# Designing a minibinder for a Lysobacter TonB C-terminal domain

The target is a TonB C-terminal domain-containing protein from Lysobacter.

Target sequence: MPKLYPLHSRPLLALAAALALTASLAACQKQAGEPVIRSTEPVALDTPPPAYPMELGCEDVGGQVVLSVTIGVEGKPTVIRMVRSSKVQQLDDAAVAAVRGWTFRAATRDGKPVPVPIQVPVTFTPPQVRPESCFAYDEEKKNKL

Starting binder sequence: QEEQYQTYKNKFGEVEITPMLPGEGTREEIEEQLKIYEKLLKEFPNDEDLKKKVEYLKRILKQ

Predicted complex (target, then binder):
């Protein structure tokens, strides 16, 4: 045990003990110069919601679109694929259009930006109370444009 | 300081962003995953996690 150490001991510090302790602590505490982190996930920076097509909202039409999106090394969608259609082309198109404009902080592996696939379910729920803009839509529909 | 995927709602819809686990999705999605991981494995050739993912995805696509 260290208490076998000469208690009067300041001299030994001058030589090896202090240096050895310092080196050991630095090495152990640094844990091999962590960075450490093997990987980080992407972080959403600006993901504005899809525009709800007004005609569909006025017709009480909703649905879910599921997209697969590859977030590239610059934090932008590079591949967008339809995993599940809402069966309503305008909703599918609105979801894709929104995702194209999204930005992220890229995922990293060993500190290097890497592409990563994510899944994006987009649910379109019609508003419970029809917006006032639907009145203009109703009038145009009656005129059979 | 947490750097995670996020979810949010807007007034007309709900969006949830989640990781895609290896082997999830349609066959086309699995093929895209494989392309990504194969490219990464070229950049990180000693990464055992990438090796396992690539081997797993290749096995699934053979079925």
């Amino acid at each position: 045990m260290p208490k076998l150490y000469p208690l009067h001991s300041r001299p030994l510090l001058a030589l090896a003990a202090a240096l050895a302790l310092t080196a050991s602590l630095a090495a152990c505490q640094k844990q091999a110069g962590e960075p450490v982190i093997r990987s980080t996930e992407p972080v959403a920076l600006d993901t504005p919601p899809p525009a709800y097509p007004m005609e569909l909202g006025c017709e009480d039409v909703g649905g879910q679109v599921v997209l697969s999106v590859t977030i590239g090394v610059e934090g932008k969608p590079t591949v967008i694929r339809m995993v599940r259609s809402s069966k309503v082309q305008q909703l599918d198109d609105a979801a894709v259009a929104a995702v194209r404009g999204w930005t992220f902080r890229a995922a990293t592996r060993d500190g290097k930006p890497v592409p990563v696939p994510i899944q994006v379910p987009v649910t379109f729920t019609p508003p419970q109370v029809r917006p006032e803009s639907c009145f203009a839509y109703d009038e145009e529909k009656k005129n059979k444009l | 300081q947490e750097e995670q995927y996020q979810t949010y709602k807007n007034k007309f819809g709900e969006v949830e962003i989640t990781p895609m686990l290896p082997g999830e999705g349609t066959r086309e999605e699995i093929e895209e995953q494989l392309k990504i991981y194969e490219k990464l494995l070229k950049e990180f050739p000693n990464d055992e996690d990438l090796k396992k993912k690539v081997e797993y995805l290749k096995r699934i696509l053979k079925q």

All structures here are predicted, and every statement about binding is inferred from them rather than measured.

1. Evaluating the binder substitutions Glu16→Phe, Met20→Leu and Glu29→Gln predicts essentially unchanged binding. They remove negative charges from the second strand and first helix and alter a hydrophobic loop residue. Neither the starting design nor the variant has a reliable placement on the target, and the starting design is kept.

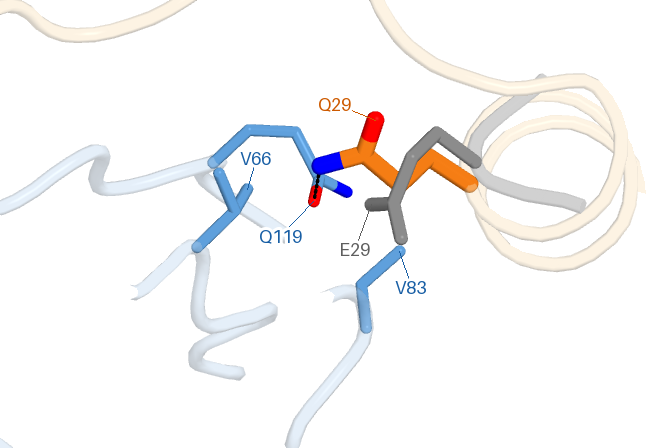
Glu29→Gln near target Val66, Val83 and Gln119, with the old binder laid onto the new pose, the old side chain gray, the new one orange and target residues blue. Each close-up shows one of several predicted models, with close polar atoms joined by dashes; some don't hold up in repeat predictions, and the text doesn't count them.

2. The expectation is that Phe12→Leu, Glu14→Asp and Glu43→Pro weaken binding. Proline lacks the amide hydrogen that a helix uses for hydrogen bonding, so it may disturb the first helix. With no dependable pose, however, the cause remains open. The set is dropped.

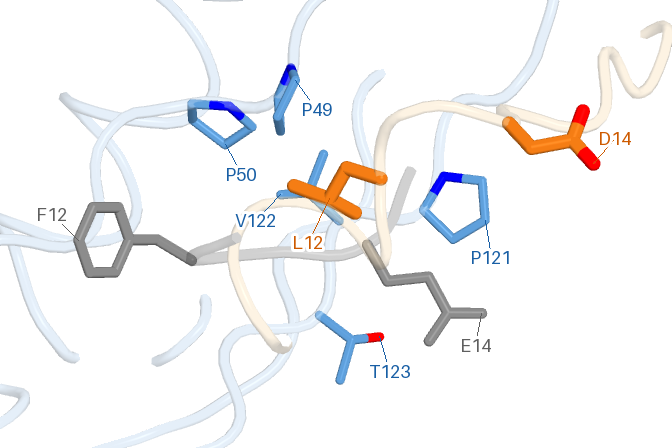
Phe12→Leu and Glu14→Asp near target Pro49, Pro50 and Pro121 to Thr123, with the old binder laid onto the new pose.

3. What Tyr5→Ile produces in the prediction is about the same binding. Isoleucine suits a strand such as the binder's first, but it makes no lasting contact with the target here. The starting design remains the best design so far.

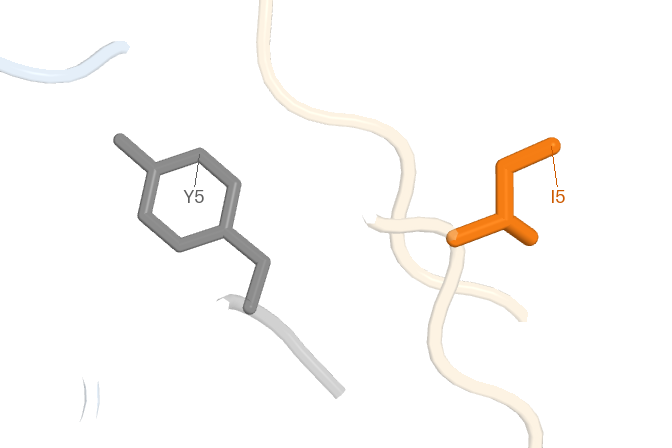
Tyr5→Ile, with the old binder laid onto the new pose and no target residue close enough to draw.

4. Assessing Val15→Asn suggests little change in predicted binding. A polar amide replaces a hydrophobic side chain in the second strand, but the binder's position is uncertain with either, so the round says little about this site. Valine stays.

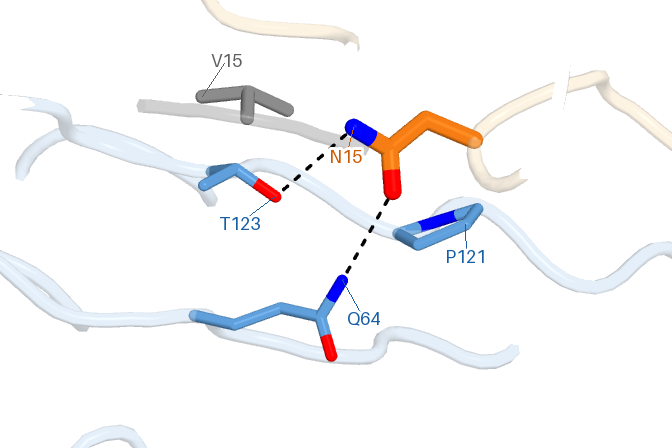
Val15→Asn near target Gln64, Pro121 and Thr123, with the old binder laid onto the new pose.

5. Val15→Leu, Glu16→Arg and Phe44→Arg are expected to weaken binding. They lengthen one side chain in the second strand, reverse its neighbour's charge and replace an aromatic loop residue with a cation. No trustworthy contacts are available to explain the result, and none of the three is kept.

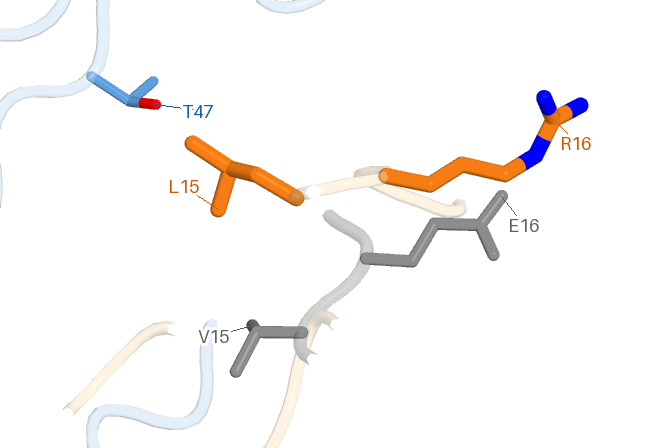
Val15→Leu and Glu16→Arg near target Thr47, with the old binder laid onto the new pose.

6. What Glu3→Lys, Tyr8→Pro, Val15→Ile and Thr18→Phe yield is roughly unaltered predicted binding. The second strand gains hydrophobic bulk, while the first receives a proline, generally a poor strand former. Opposing effects are possible, but the pose is still unresolved. The starting design stands.

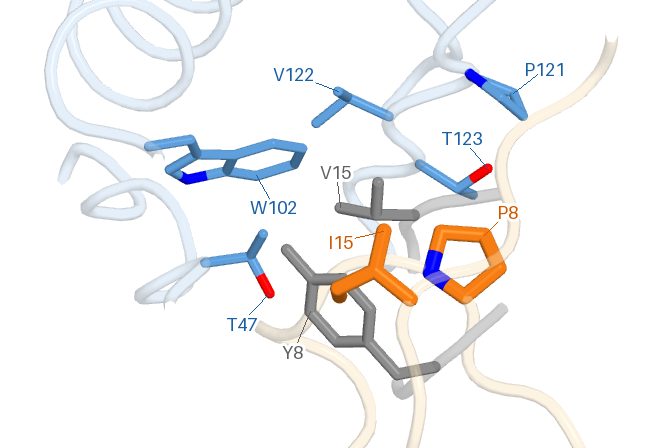
Val15→Ile and Tyr8→Pro near target Thr47, Trp102 and Pro121 to Thr123, with the old binder laid onto the new pose.

7. Modelling Phe12→Tyr, Glu29→Arg, Glu32→Asp and Glu43→Pro suggests poorer binding. As in round 2, a proline enters the first helix, which makes it a plausible suspect, although it is never tested alone. The binder still has no settled placement, and the set is discarded.

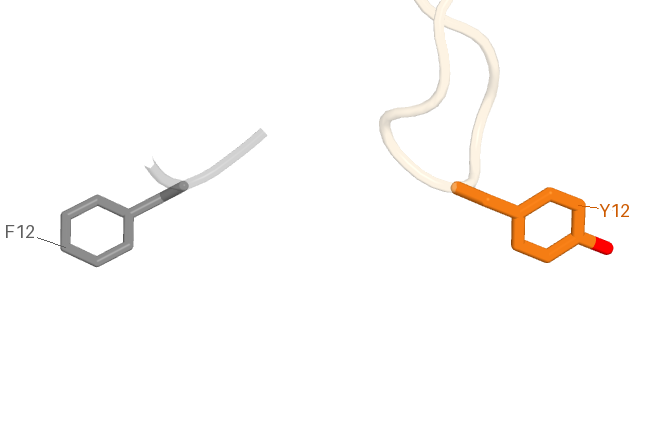
Phe12→Tyr, with the old binder laid onto the new pose and no target residue near enough to show.

8. The prediction is that Leu40→Ile and Glu43→Ile weaken binding. Both put β-branched side chains into the first helix, where they are usually less favorable than leucine or glutamate. That may be the cost, though no reliable contacts support the inference. Both original residues stay.

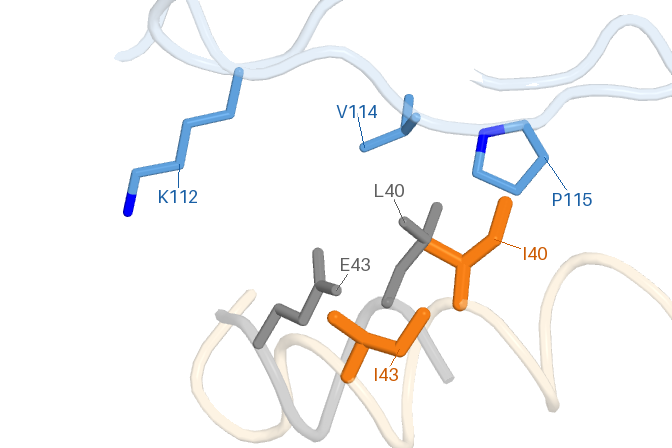
Leu40→Ile and Glu43→Ile near target Lys112, Val114 and Pro115.

9. What Thr18→Trp produces is tighter predicted binding. The previously uncertain pose becomes well defined. In the binder's second strand, Trp18 packs against target Val66, Gln119 and Pro121 and forms a backbone-to-backbone hydrogen bond with target Gln119. The broad indole ring probably covers this largely nonpolar patch as threonine cannot, helping to hold the two strands together. This single substitution gives the new best design so far.

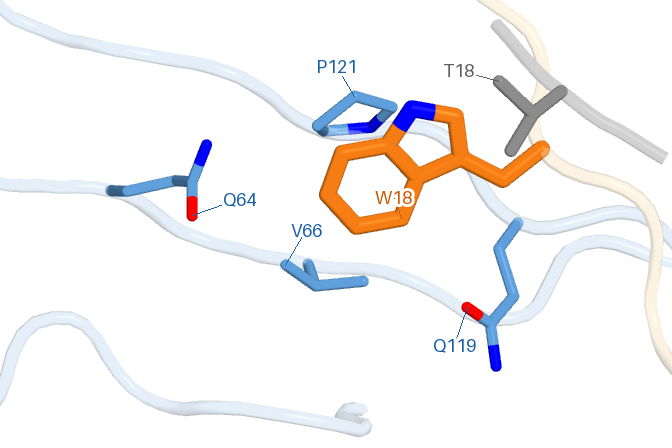
Thr18→Trp beside target Gln64, Val66, Gln119 and Pro121.

10. Evaluating Tyr5→His, Thr7→Ile, Val15→Tyr and Lys53→Pro predicts much poorer binding. Beforehand, binder Tyr5 rests on target Tyr52, Thr7 pairs its backbone with target Thr123, and Val15 lies against target Ala44, Thr47 and Trp102. Afterwards, no reliable pose remains. Removing Lys53 should relieve repulsion from target Arg109, but proline may damage the second helix, and tyrosine may be too large for position 15. The round 9 design is retained.

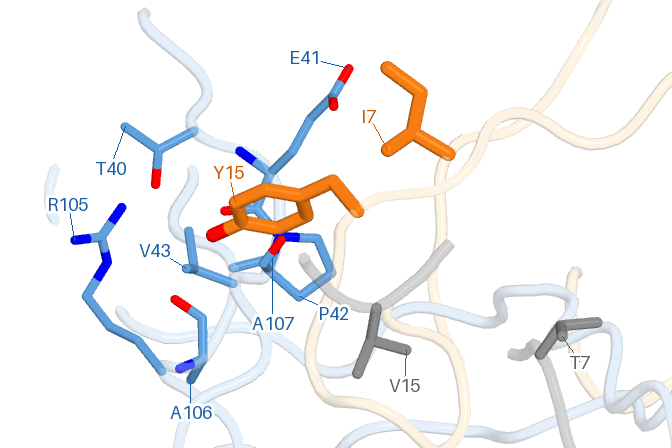
Val15→Tyr and Thr7→Ile near target Thr40 to Val43 and Arg105 to Ala107, with the variant laid onto the earlier design's pose.

11. The expectation is that Tyr5→His, Gln33→Asn, Ile36→His and Asp47→Ala greatly weaken binding. The pose again becomes uncertain. Binder Tyr5 had met target Tyr52, Gln33 had grazed target Pro117, Ile36 had packed against target Pro115 and Pro117, and Asp47 had formed a salt bridge with target Arg109. Polar histidine seems a poor match for the proline rings, and alanine cannot pair with arginine, but the effects cannot be separated. The set is rejected.

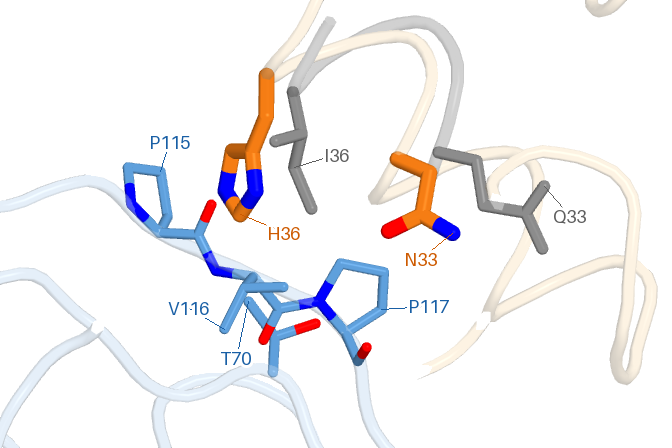
Ile36→His and Gln33→Asn near target Thr70 and Pro115 to Pro117, with the variant laid onto the earlier design's pose.

12. What Tyr5→Ile, Tyr8→Ile, Phe12→Tyr and Glu14→Asp produce is tighter predicted binding. The pose shifts, and position 5 leaves target Tyr52. Binder Tyr8 had hydrogen-bonded to the backbone of target Thr47 and packed against target Pro49, Pro50, Trp102 and Val122, whereas Ile8 meets target Ala44. Tyr12 now lies on target Pro48 and Pro49, a common aromatic–proline pairing that Phe12 did not make. Position 14 has no persistent contact before or after.

    Elsewhere, binder Gln6, Asn10 and Glu24 gain hydrogen bonds to target Pro42 (through its backbone), Thr47 and Gln119, respectively. Binder Thr7 loses its backbone bond to target Thr123, and Val15 leaves target Ala44. The benefit may come from this rearrangement as a whole, and all four substitutions are carried forward.

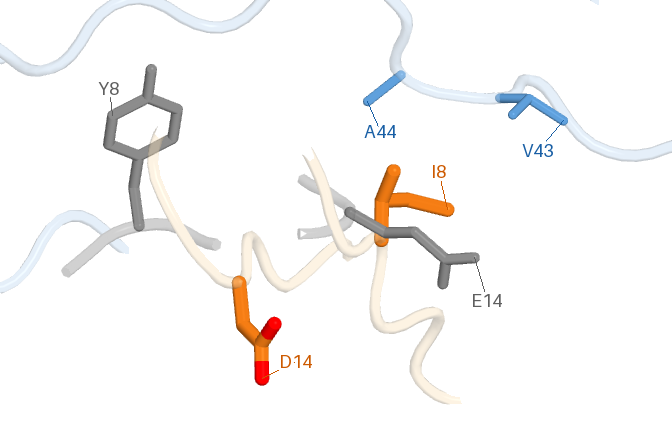
Tyr8→Ile and Glu14→Asp near target Val43 and Ala44, with the old binder laid onto the new pose.

13. Assessing Gly13→Asn and Leu50→Tyr suggests better predicted binding. Asn13, in the second strand, brushes target Thr47 and Pro49, where glycine had no steady partner. In the second helix, Tyr50 packs against target Arg109 as leucine did, but its ring could add a cation–π attraction. The backbone of binder Pro19 gains a hydrogen bond to target Gln119, while binder Asp49 loses a salt bridge to target Arg109. Both substitutions are kept, their separate shares unknown.

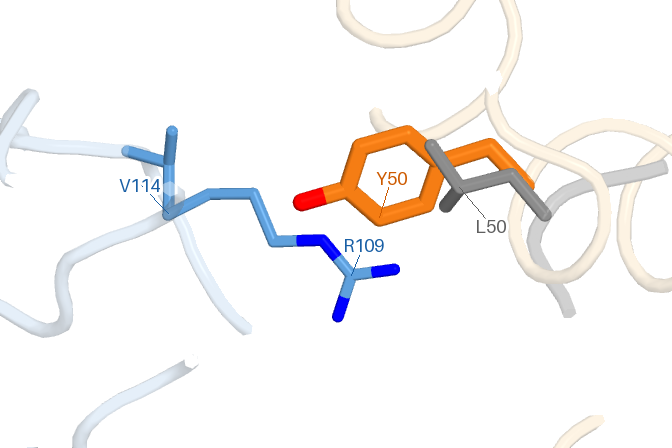
Leu50→Tyr beside target Arg109 and Val114.

14. Gln1→Gly, Ile8→Glu, Ile17→Phe and Ile36→Val are predicted to weaken binding sharply. Position 1 stays clear of the target, and charged Glu8 abandons target Ala44. Val36 keeps target Pro115 but loses the contacts Ile36 made with target Thr70 and Pro117. Phe17 retains target Phe104 and Ile118 and also reaches target Pro42 and Val120.

    The pose shifts, however. Binder Met20 gains a backbone bond with target Pro117, but binder Glu16 leaves target Pro121, Trp18 leaves target Val66, and Pro19 loses its bond to target Gln119. The larger ring may displace the strand while the other substitutions thin the hydrophobic packing. The round 13 design stands.

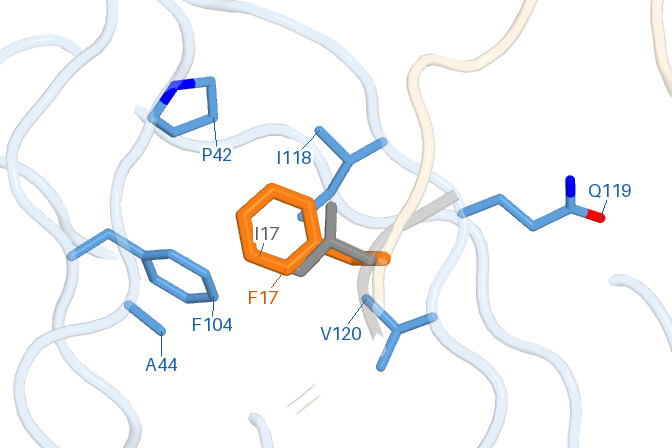
Ile17→Phe among target Pro42, Ala44, Phe104 and Ile118 to Val120.

15. What Tyr12→Gly, Trp18→Leu, Ile36→Tyr and Tyr50→Asp produce is far weaker predicted binding. Gly12 gives up the packing on target Pro49 and only skims target Tyr52 and Thr125. Leu18 keeps the backbone bond to target Gln119 and the contact with target Pro121, but no longer packs against target Val66 or Gln119. Tyr36 trades target Thr70 for Val116 and a hydrogen bond to the backbone of target Pro115. Asp50 replaces packing on target Arg109 with a salt bridge.

    As the pose moves, binder Val15 exchanges target Thr47 for Pro50, and binder Ile17 exchanges target Ile118 for Trp102. Binder Pro19 loses its hydrogen bond, and Lys53 approaches the like charge of target Arg109. The new polar bonds apparently cannot offset the loss of three aromatic side chains and the altered fit. Nothing is kept.

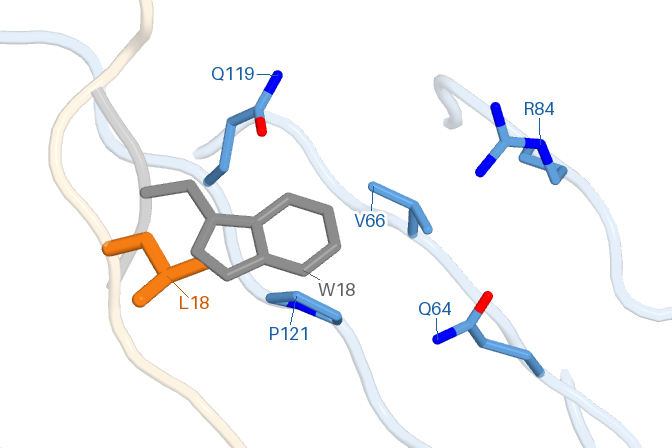
Trp18→Leu beside target Gln64, Val66, Arg84, Gln119 and Pro121.

16. Modelling Glu16→Arg, Met20→Thr and Glu29→Ser suggests better binding. Arg16 keeps the packing on target Pro121 and adds a backbone-to-backbone hydrogen bond with it. Met20 had packed against target Ser68 and Pro117 to Gln119. Thr20 still packs on target Pro117 and Ile118, pairs its backbone with target Pro117, and hydrogen-bonds to the target backbone from Pro117 to Gln119. Ser29 only grazes target Ser68, Arg81 and Val83, whereas Glu29 had packed against the first two.

    The smaller side chains at 20 and 29 may let the strands pair more closely. In the shifted pose, binder Ile5, Gln6 and Ile8 gain target Pro42, Ala44 and Thr47, respectively. Binder Tyr12, Val15 and Trp18 lose target Pro49, Thr47 and Val66, so the tryptophan's contact with Val66 appears dispensable. All three substitutions enter the best design so far.

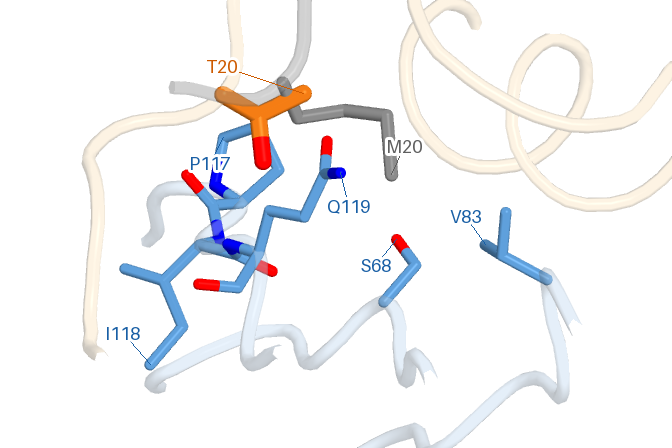
Met20→Thr beside target Ser68, Val83 and Pro117 to Gln119.

17. The expectation is that Asp14→Ser, Val15→Ile and Glu24→His weaken binding severely. Ser14 lacks the backbone bond that Asp14 now makes with target Thr123. Ile15 keeps target Trp102 and Val122 but loses target Pro50, and His24 drops the hydrogen bond to target Gln119. Binder Ile8, Asn13 and Arg16 also lose their packing on target Pro49, bond to target Pro50 and packing on target Pro121, respectively. Even conservative changes may loosen a closely fitted strand, though no one substitution is isolated. The set is discarded.

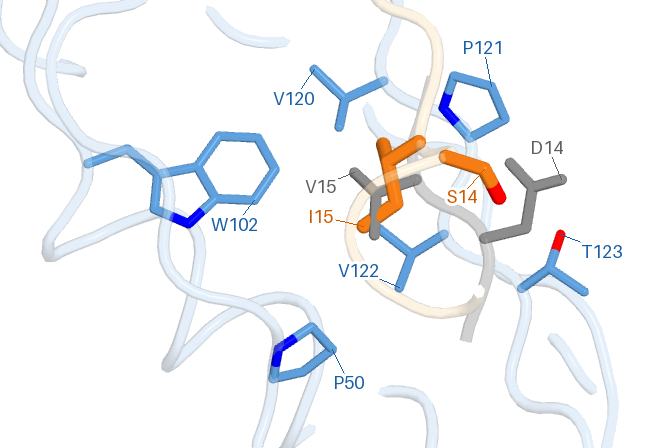
Val15→Ile and Asp14→Ser near target Pro50, Trp102 and Val120 to Thr123.

18. What Lys11→Gln, Arg16→Lys, Pro19→Asp and Asp49→Ser yield is much weaker predicted binding. The binder no longer has a dependable pose. Lys11 and Asp49 had made only glancing contact with target Thr125 and Arg109, whereas Arg16 had paired with target Pro121 and Pro19 had packed against target Glu41. Aspartate at 19 would bring a negative charge near that glutamate, a possible source of repulsion. None of the four is kept.

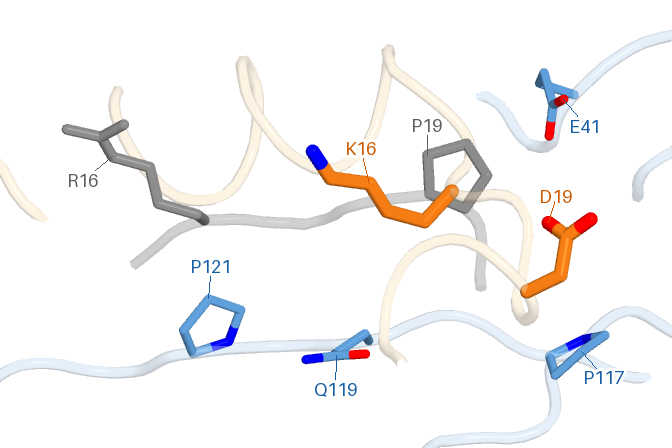
Arg16→Lys and Pro19→Asp near target Glu41, Pro117, Gln119 and Pro121, with the variant laid onto the earlier design's pose.

The best design overall is that of round 16, which accumulates the substitutions of rounds 9, 12, 13 and 16. It has a well-defined modelled interface and is predicted to bind far better than the starting design.

Final binder sequence: QEEQIQTIKNKYNDVRIWPTLPGEGTRESIEEQLKIYEKLLKEFPNDEDYKKKVEYLKRILKQ

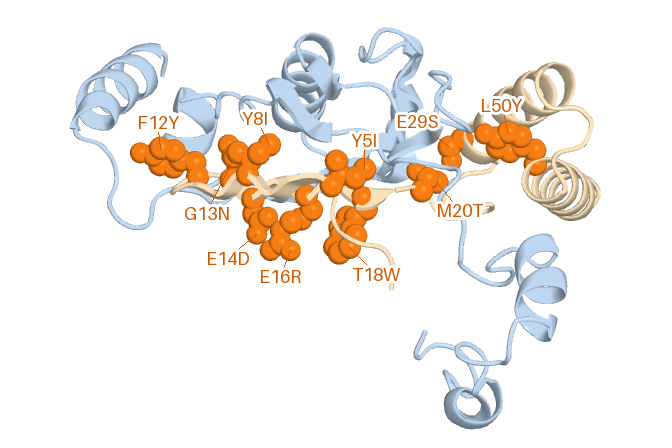
The whole final complex, with the target pale blue, the binder pale orange and side chains that differ from the start shown as orange spheres.

The predictions favor a binder that pairs with the target strand running through Pro117 to Thr123. Binder Tyr12, Asp14, Arg16, Trp18 and Thr20 form backbone hydrogen bonds with target Thr125, Thr123, Pro121, Gln119 and Pro117, respectively. A large aromatic side chain at binder position 18, over target Pro121, is the only feature whose benefit is shown in isolation. Compact hydrophobic residues suit the opposite face, with binder Val15 against target Pro50, Trp102 and Val122, and Ile17 against target Thr47, Trp102, Phe104 and Ile118. A small hydroxyl side chain fits at 20, and isoleucines at 5 and 8 cover target Pro42, Thr47 and Pro49.

Beyond the strands, the models favor hydrophobic binder residues at 36, 37, 40 and 44 over target Val114, Pro115 and Pro117, and an aromatic ring at 50 against target Arg109. Acidic side chains complement the basic rim: binder Glu28 and Glu32 pair with target Arg81, Glu43 with target Lys112, and Asp47 with target Arg38 and Arg109.

On the evidence of grouped substitutions, the predictions disfavor prolines within the binder's helices, extra bulk at 15 or 17 once the strand is seated, replacement of Ile36, loss of the aromatic rings at 12, 18 and 50, and negative charge at 8 or 19.